Designing an antibody Fv against an HTH arsR-type domain-containing protein

The target is an HTH arsR-type domain-containing protein: MENDYKALTNSAELLKVLAHPVRLCIVRGLLDNGGCNVTFMQNCLDMPQSTISQHLQKLRSVGIIEGERNGLEINYRVVNNKVEKIIKALEI

The starting Fv, with its heavy chain (HC) and light chain (LC) each numbered sequentially: VH: QVQLQQWGAGLLKPSETLSLTCAVYGGSVDDYRWSWIRQPPGKGLEWIGEIKSEIYENYNPSLKSRVTMSVDTSKNQFSLKVSSVTAADTAVYFCARKDPSRNGMDVWGKGTTVTVSS VL: QSVLTQPPSASGTPGQRVSISCSGSSSNIAYFFVWWYQQLPGTAPKLLIFNTNKRPSGVPDRFSGSKSGTSASLAISGLRSEDEADYYCAARDFSLRATVFGTGTKVTVL

The two are predicted to dock like this:
């Protein structure tokens, strides 16, 4: 076992942020639909905008998703290439 | 930088299986989602489906019962099969790369004309 | 039976602005990104607009995309003879769980 665990910090933060059922559901949904707006997430998850926004901020903070403004709404998409492989490995 | 070369049988009889192959150059077949799209003569584009090796496949519901896609990592190729063809399957068939950051079909093959005799 | 409806044709003279509508629904355009494809005669389609309003490298800035509600629009400003082509919108449709193309618009330069 090599003593290089500090190089794993970014991967550990990625996994820590994904370790939530709502955030896994959001990420899976974004991958399945090629991105979507917050209104779609609210309707699918039956959650208030403020709750959705908190989860999106966490996902964005580690580079999993990006938002793109289009008029009065923001559309989100997954931008981390490893996340699709992680979701597949979880068989969800 | 990614380029696609496609081929397959151009003339089929009704009830046969259409089989098309698309070779990937300048990238790995395992890194992207790959799409098939067809266009009947004088008509619009119809999405057939998309695949990413061992992760994802999704097909147009109107064709799903007859369509199979596959990826061959060793040859760096992906393929389409459409079973039980009829004259309605006569079209130009395109393969395309779906870019993960754009989620659009940003690289296309040149097309393969498939004719199903009546 | 088309999920995304476009006018069959649009025309203009060189230098004019032409707009192409793409009419969808709350199953598709209201929730998801829109793509536009240009198909020159006898060629494969080419990605023209992605993520509703972004241009790939090499696409001139006279092409622009937008959406509002359940509809999207492609605008071609400064129309040129080389813009004579078929144009298709595309989007995810949640009810079909599939990608769908619009019915297509033939742009003619007069």
């Amino acid at each position: 076992m090599e003593n290089d665990y500090k190089a794993l910090t970014n991967s550990a933060e990625l996994l820590k942020v994904l370790a939530h059922p709502v955030r896994l559901c959001i990420v899976r949904g974004l991958l399945d639909n090629g991105g979507c707006n917050v209104t779609f997430m609210q309707n699918c998850l039956d959650m208030p905008q403020s709750t959705i926004s908190q989860h999106l901020q966490k996902l964005r903070s580690v580079g999993i998703i990006e938002g793109e403004r289009n008029g009065l709404e923001i559309n989100y998409r997954v931008v981390n290439n490893k996340v699709e492989k992680i979701i597949k490995a979880l068989e969800i | 930088q990614v380029q696609l070369q496609q081929w397959g049988a151009g003339l089929l009889k009704p009830s046969e299986t259409l089989s098309l192959t698309c070779a990937v150059y300048g990238g790995s077949v395992d890194d992207y989602r790959w799409s098939w799209i067809r266009q009947p003569p004088g008509k619009g584009l119809e999405w057939i489906g998309e695949i990413k090796s061992e992760i994802y496949e999704n097909y147009n519901p109107s064709l799903k019962s007859r369509v199979t896609m596959s990826v061959d990592t060793s040859k760096n190729q992906f393929s389409l099969k459409v079973s039980s063809v009829t004259a309605a399957d006569t079209a130009v068939y395109f393969c395309a790369r779906k870019d993960p950051s754009r989620n659009g079909m940003d690289v296309w093959g040149k097309g393969t004309t498939v004719t199903v005799s009546s | 039976q088309s999920v995304l409806t476009q006018p069959p044709s649009a025309s203009g003279t060189p230098g004019q602005r032409v707009s192409i509508s793409c009419s969808g629904s709350s199953s598709n355009i209201a929730y998801f990104f829109v793509w536009w494809y240009q198909q020159l005669p006898g060629t494969a389609p080419k990605l023209l607009i992605f993520n509703t309003n972004k241009r790939p490298s090499g696409v001139p800035d006279r092409f622009s995309g937008s959406k509002s509600g359940t509809s999207a629009s492609l605008a071609i400003s400064g129309l040129r003879s080389e813009d004579e082509a078929d144009y298709y919108c595309a989007a995810r449709d949640f009810s079909l769980r599939a990608t769908v193309f619009g019915t297509g618009t033939k742009v003619t330069v007069l």

All structures and outcomes here come from computational predictions of the binding interface, not from measurements.

What happens when the starting design receives HC E54Y / LC T52N? The mutant is a better predicted binder and becomes the current lead. In CDR-H2, HC Glu54 only grazes target Lys88, whereas tyrosine rests against it, plausibly because a ring suits the lysine's long hydrocarbon stem. In CDR-L2, LC Asn52 keeps a faint contact with target Asn70 and adds another with Asn75. Since the swaps arrive together, neither can take the credit alone.

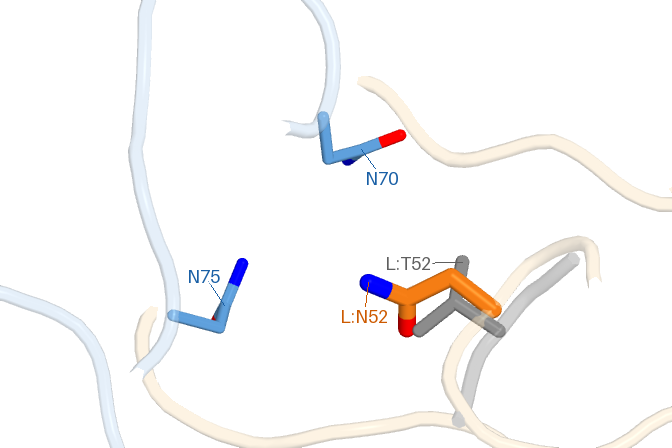
LC T52N near target Asn70 and Asn75, with the old side chain in gray, the new one in orange and target residues in blue. These views use one predicted model apiece and draw its polar contacts as dashes; only those that persist from model to model count as bonds in the text.

How does HC P100L/S101R, in CDR-H3, fare? It is favored by the calculation, and both swaps are carried forward. HC Pro100 scarcely reaches target Arg77 and Asn81, while leucine lies along target Val78, Val79, Asn80 and Asn81, probably burying more surface. HC Arg101 retains the serine's backbone hydrogen bond to target Arg77, forms a salt bridge with Glu66 and leans on Val79. It also brings a positive charge close to target Arg77, which may offset some of that benefit.

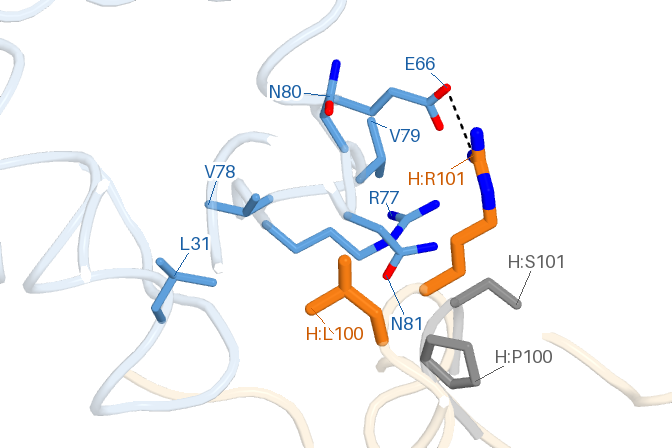
HC P100L/S101R beside target Glu66 and the stretch from Arg77 to Asn81.

What does LC F33I do in CDR-L1? This swap is predicted to be deleterious. LC Phe33 spans target Gly35, Glu68, Asn75 and Tyr76, but isoleucine reaches only Gly35 and Asn75. A short, branched side chain seems unable to cover the same patch as a flat ring. Contacts gained elsewhere, including a hydrogen bond from HC Arg33 to the backbone of target Leu31, do not make up the difference.

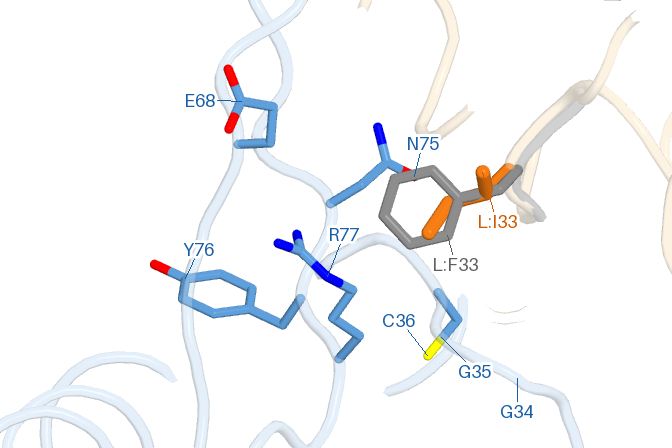
LC F33I among target Gly35, Glu68, Asn75, Tyr76 and their neighbors.

Where does LC A30S, in the same loop, leave the design? It is predicted to be neutral, so the current lead stays. Alanine and serine make the same backbone hydrogen bond to target Asn37, and the added hydroxyl finds no target partner, which may be why so little changes.

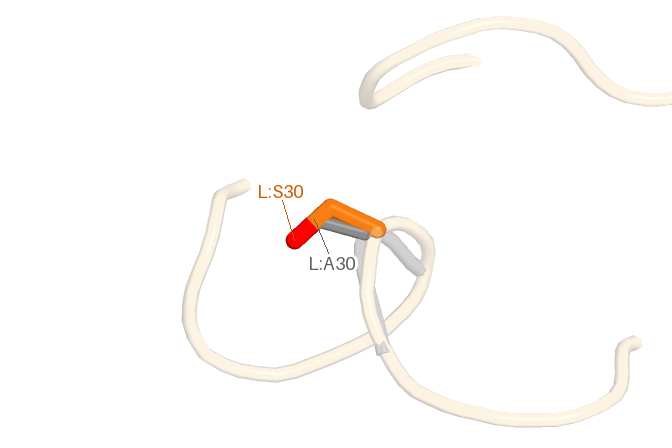
LC A30S, with no target residue near enough to be drawn.

What is the effect of LC F32Y/F33L? The mutant is a far poorer predicted binder. In the current lead, LC Phe32 nestles against target Asn33, Cys36 and Phe40, while LC Phe33 covers the patch around target Gly35 and Asn75. The mutant cannot be placed reliably on the target, so there are no new contacts to explain the result. Crowding by the added hydroxyl and loss of the neighboring ring are both possible causes.

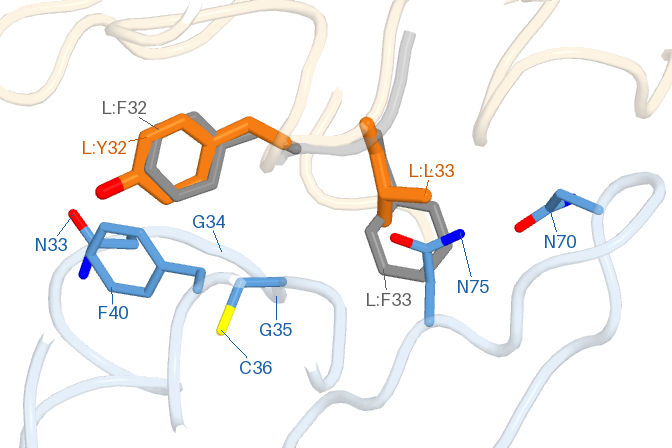
LC F32Y/F33L with target Asn33, Gly35, Cys36, Phe40 and Asn75.

How does LC F33Q/N51Y compare with the current lead? It is disfavored by the calculation. LC Tyr51 settles against target Arg77, which the asparagine only brushes, but LC Gln33 keeps just target Asn75 among the phenylalanine's partners. HC Arg101 also loses touch with target Val79. Whatever the new ring in CDR-L2 offers, it apparently cannot replace the one removed from CDR-L1.

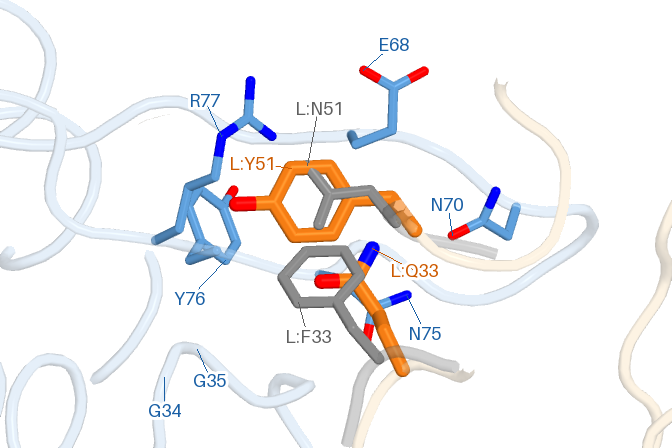
LC F33Q/N51Y near target Gly35, Glu68, Asn75, Tyr76 and Arg77.

What follows from HC R101S / LC A30G? The mutant is expected to bind about as well as the current lead and is not adopted. HC Ser101 gives up the salt bridge to target Glu66 and the contact with Val79, but also removes the like charge near Arg77. The backbone hydrogen bonds at both swapped positions survive. This suggests that HC Leu100 supplies most of the earlier CDR-H3 gain, although the accompanying glycine prevents a clean comparison.

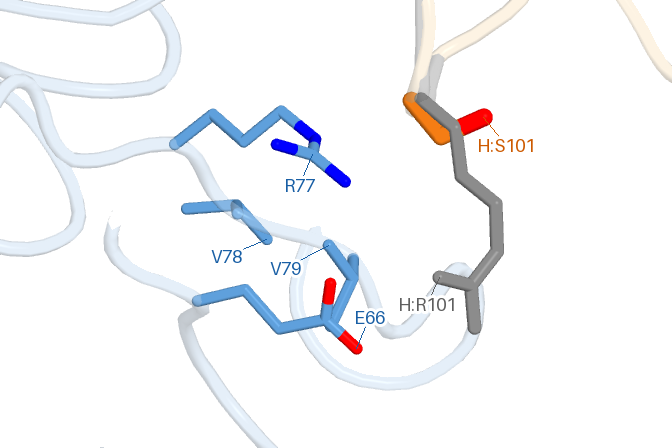
HC R101S beside target Glu66, Arg77, Val78 and Val79.

How does the design respond to LC K54N, in CDR-L2? The calculation favors neither version, and lysine stays. The salt bridge from LC Lys54 to target Glu68 becomes a hydrogen bond, so a neutral polar partner appears adequate here. Nearby changes may cancel out: LC Asn52 gains a hydrogen bond to target Asn70, while LC Phe33 slips away from target Glu68.

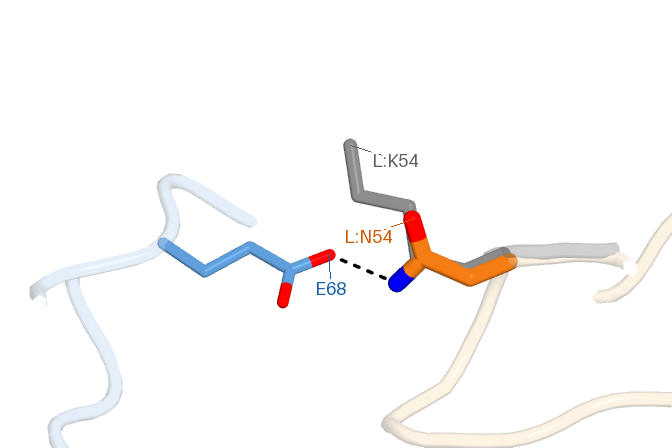
LC K54N facing target Glu68.

What about LC F32L/K54R? This pair is computed to be unfavorable. LC Leu32 still meets target Asn33, Cys36 and Phe40, and LC Arg54 preserves the salt bridge to target Glu68, so their immediate partners explain little. However, LC Arg92 in CDR-L3 loses its hydrogen bond to target Asn33. Leucine may fill the site less fully than a ring and unsettle its neighbors, though this mutant cannot separate the swaps.

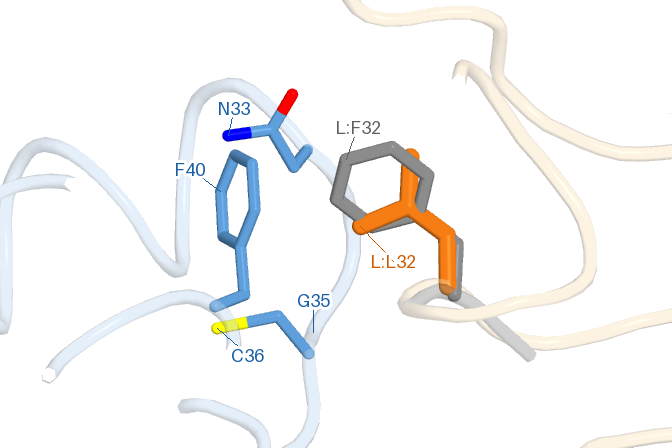
LC F32L against target Asn33, Gly35, Cys36 and Phe40.

Which way does LC A30R/F32L move the prediction? The mutant is expected to be a weaker binder. LC Arg30 keeps the backbone hydrogen bond to target Asn37 and adds a salt bridge to Glu73, and LC Leu32 retains the ring's partners. Yet HC Asn103 loses its hydrogen bond to the backbone of target Gly34, and LC Phe33 parts from target Glu68. The leucine, shared with the previous mutant, is the likelier cause, and an added charge pair does not rescue the design.

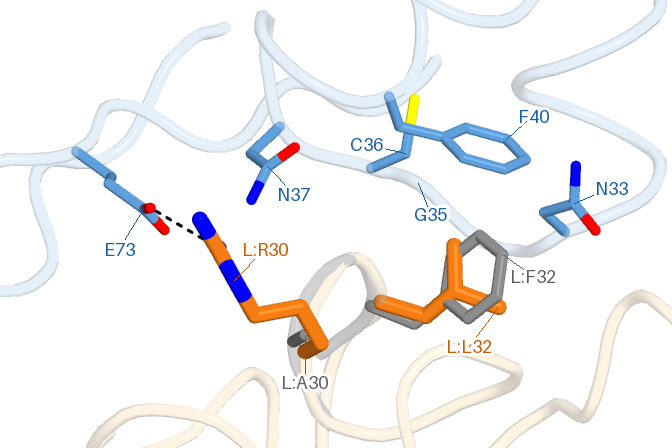
LC A30R/F32L with target Asn33, Cys36, Asn37, Phe40 and Glu73.

What comes of LC N51L, in CDR-L2? It is predicted to be beneficial and joins the current lead. Where LC Asn51 makes only glancing contact with target Arg77, leucine sits against both Glu68 and Arg77. These target strand residues have charged tips but hydrocarbon stems, which probably offer a good surface for a nonpolar side chain. As the only swap, it earns the credit.

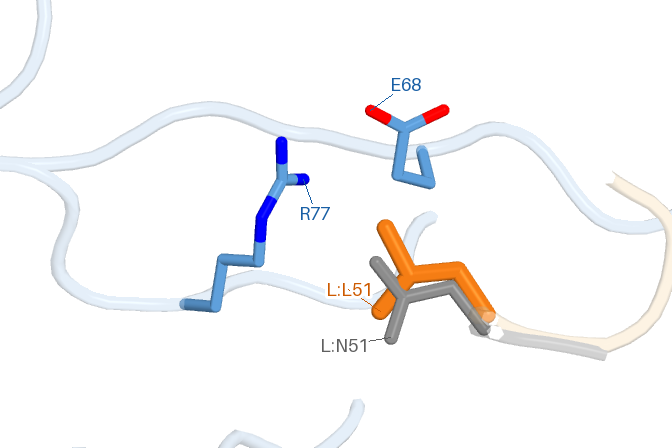
LC N51L beside target Glu68 and Arg77.

How does HC D31N / LC N53K turn out? Predicted binding is essentially unchanged, and neither swap is kept. In CDR-H1, HC residue 31 merely skims target Asn81, whether it is aspartate or asparagine. LC Lys53 turns a marginal contact with target Arg69 into a hydrogen bond to its backbone. Such a bond may gain little over the bonds to water that it replaces.

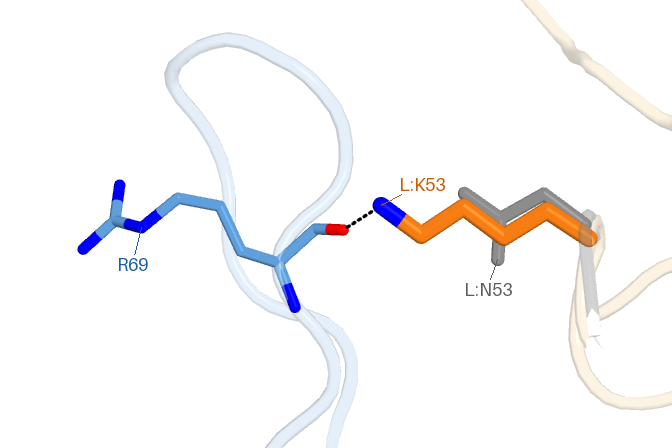
LC N53K next to target Arg69.

And what does HC D31N / LC F32L give? It is strongly disfavored by the calculation. HC Asn31 has no lasting hold on the target, and LC Leu32 keeps target Cys36 while losing Asn33 and Phe40. The disturbance spreads: hydrogen bonds from LC Tyr31 to target Asn43 and from LC Arg92 to target Asn33 disappear, as does the contact of LC Leu51 with target Glu68. Because the previous mutant tolerates HC D31N, suspicion again falls on LC F32L.

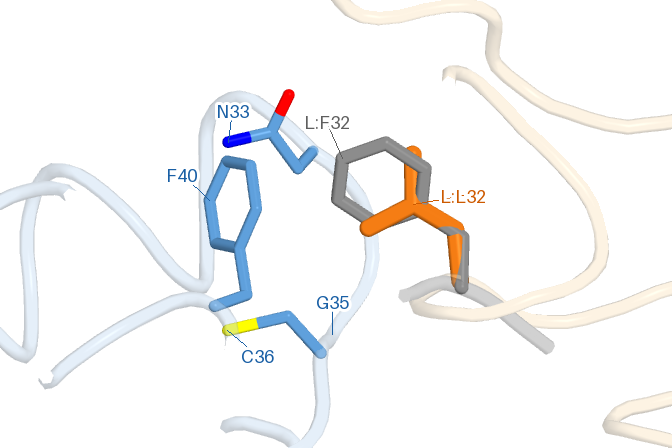
LC F32L shown with target Asn33, Gly35, Cys36 and Phe40.

What does LC F32L/K54R do now that the current lead carries LC Leu51? The mutant is expected to be a much weaker binder. LC Leu32 touches target Gly35 and Cys36 but no longer Asn33 or Phe40, and LC Tyr31 and LC Arg92 again lose their hydrogen bonds to target Asn43 and Asn33, respectively. LC Arg54 maintains the salt bridge to target Glu68 while approaching the like charge of Arg77. Poorer fit, repulsion or both could be responsible.

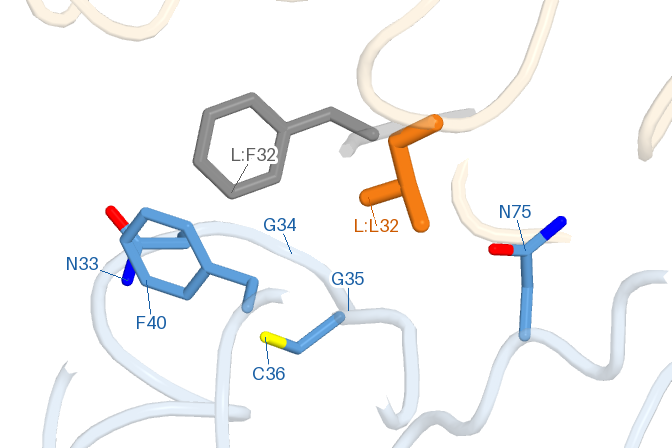
LC F32L near target Asn33 through Cys36, Phe40 and Asn75.

How does LC K54R behave alone? It is computed to be neutral, leaving the current lead in place. Arginine pairs with target Glu68 as lysine does, and its closeness to target Arg77 carries no evident net cost. The large drop in the previous mutant therefore comes from adding LC F32L, which supports the inference that this site needs the full phenyl ring.

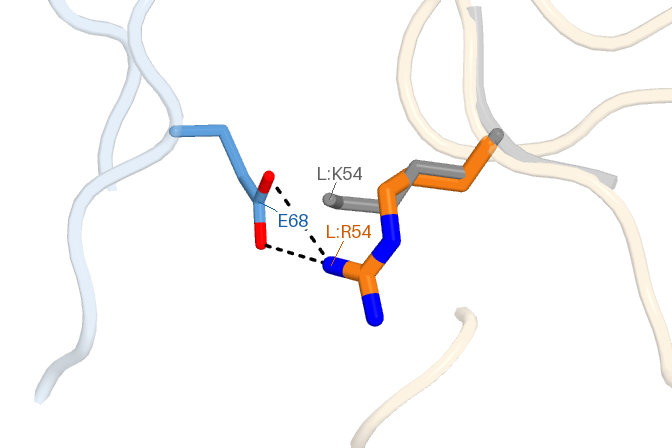
LC K54R facing target Glu68.

What is the outcome of LC Y31A/K54N? The mutant is a poorer predicted binder and is set aside. LC Ala31 preserves the main-chain hydrogen bond with target Asn37 and still touches Phe40, but lacks the tyrosine's contact with Thr39 and hydrogen bond to Asn43. LC Asn54 again trades a salt bridge for a hydrogen bond to target Glu68. That swap is neutral in an earlier lead, so losing the tyrosine probably accounts for the decline.

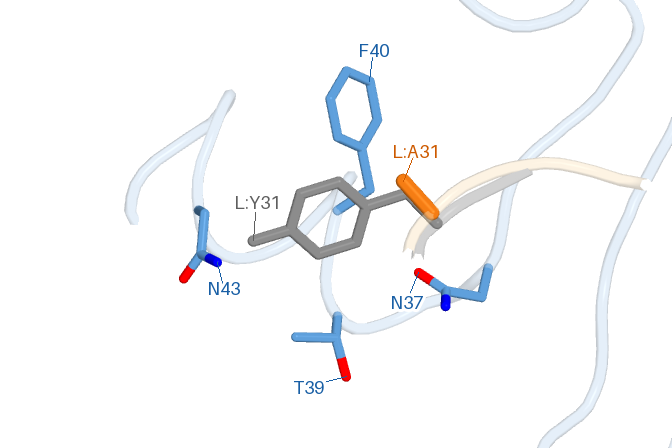
LC Y31A beside target Asn37, Thr39, Phe40 and Asn43.

The best design overall combines HC E54Y/P100L/S101R with LC T52N/N51L. It is a far better predicted binder than the starting Fv, and its interface is modelled with confidence.

Its sequence is: VH: QVQLQQWGAGLLKPSETLSLTCAVYGGSVDDYRWSWIRQPPGKGLEWIGEIKSYIYENYNPSLKSRVTMSVDTSKNQFSLKVSSVTAADTAVYFCARKDLRRNGMDVWGKGTTVTVSS VL: QSVLTQPPSASGTPGQRVSISCSGSSSNIAYFFVWWYQQLPGTAPKLLIFLNNKRPSGVPDRFSGSKSGTSASLAISGLRSEDEADYYCAARDFSLRATVFGTGTKVTVL

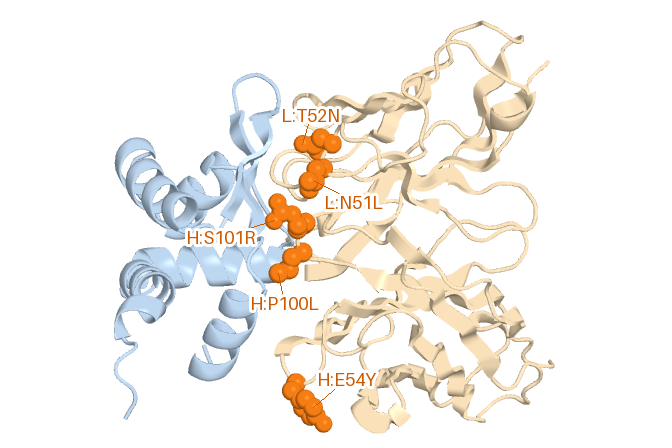
The whole final complex, with the target in pale blue, the binder in pale orange and the side chains that differ from the start as orange spheres.

Against this target, the predictions favor an intact aromatic run in CDR-L1. LC Tyr31 lies on target Thr39 and Phe40 and bonds to Asn43, LC Phe32 fits against target Asn33, Cys36 and Phe40, and LC Phe33 spreads over target Gly35, Glu68 and Asn75 through Arg77. Around this core they favor leucine where a smaller residue hardly reaches: at LC position 51, against target Glu68 and Arg77, and probably at HC position 100, along target Val79 through Asn81. HC Tyr54 and LC Asn52 are supported only as a pair.

The modelled interface also retains salt bridges from HC Arg33 and HC Lys52 to target Glu84, nonpolar contacts from HC Ile55 and LC Phe94, and hydrogen bonds from HC Asn103 and LC Arg92, though no swap tests these positions. There is more freedom at LC position 30 and HC position 101, whose backbone bonds survive a change of side chain, and at LC position 54, where lysine, arginine or asparagine can partner target Glu68. The predictions argue against shrinking the CDR-L1 rings, even to other hydrophobic side chains, and against counting on an extra salt bridge or hydrogen bond to compensate for a looser fit.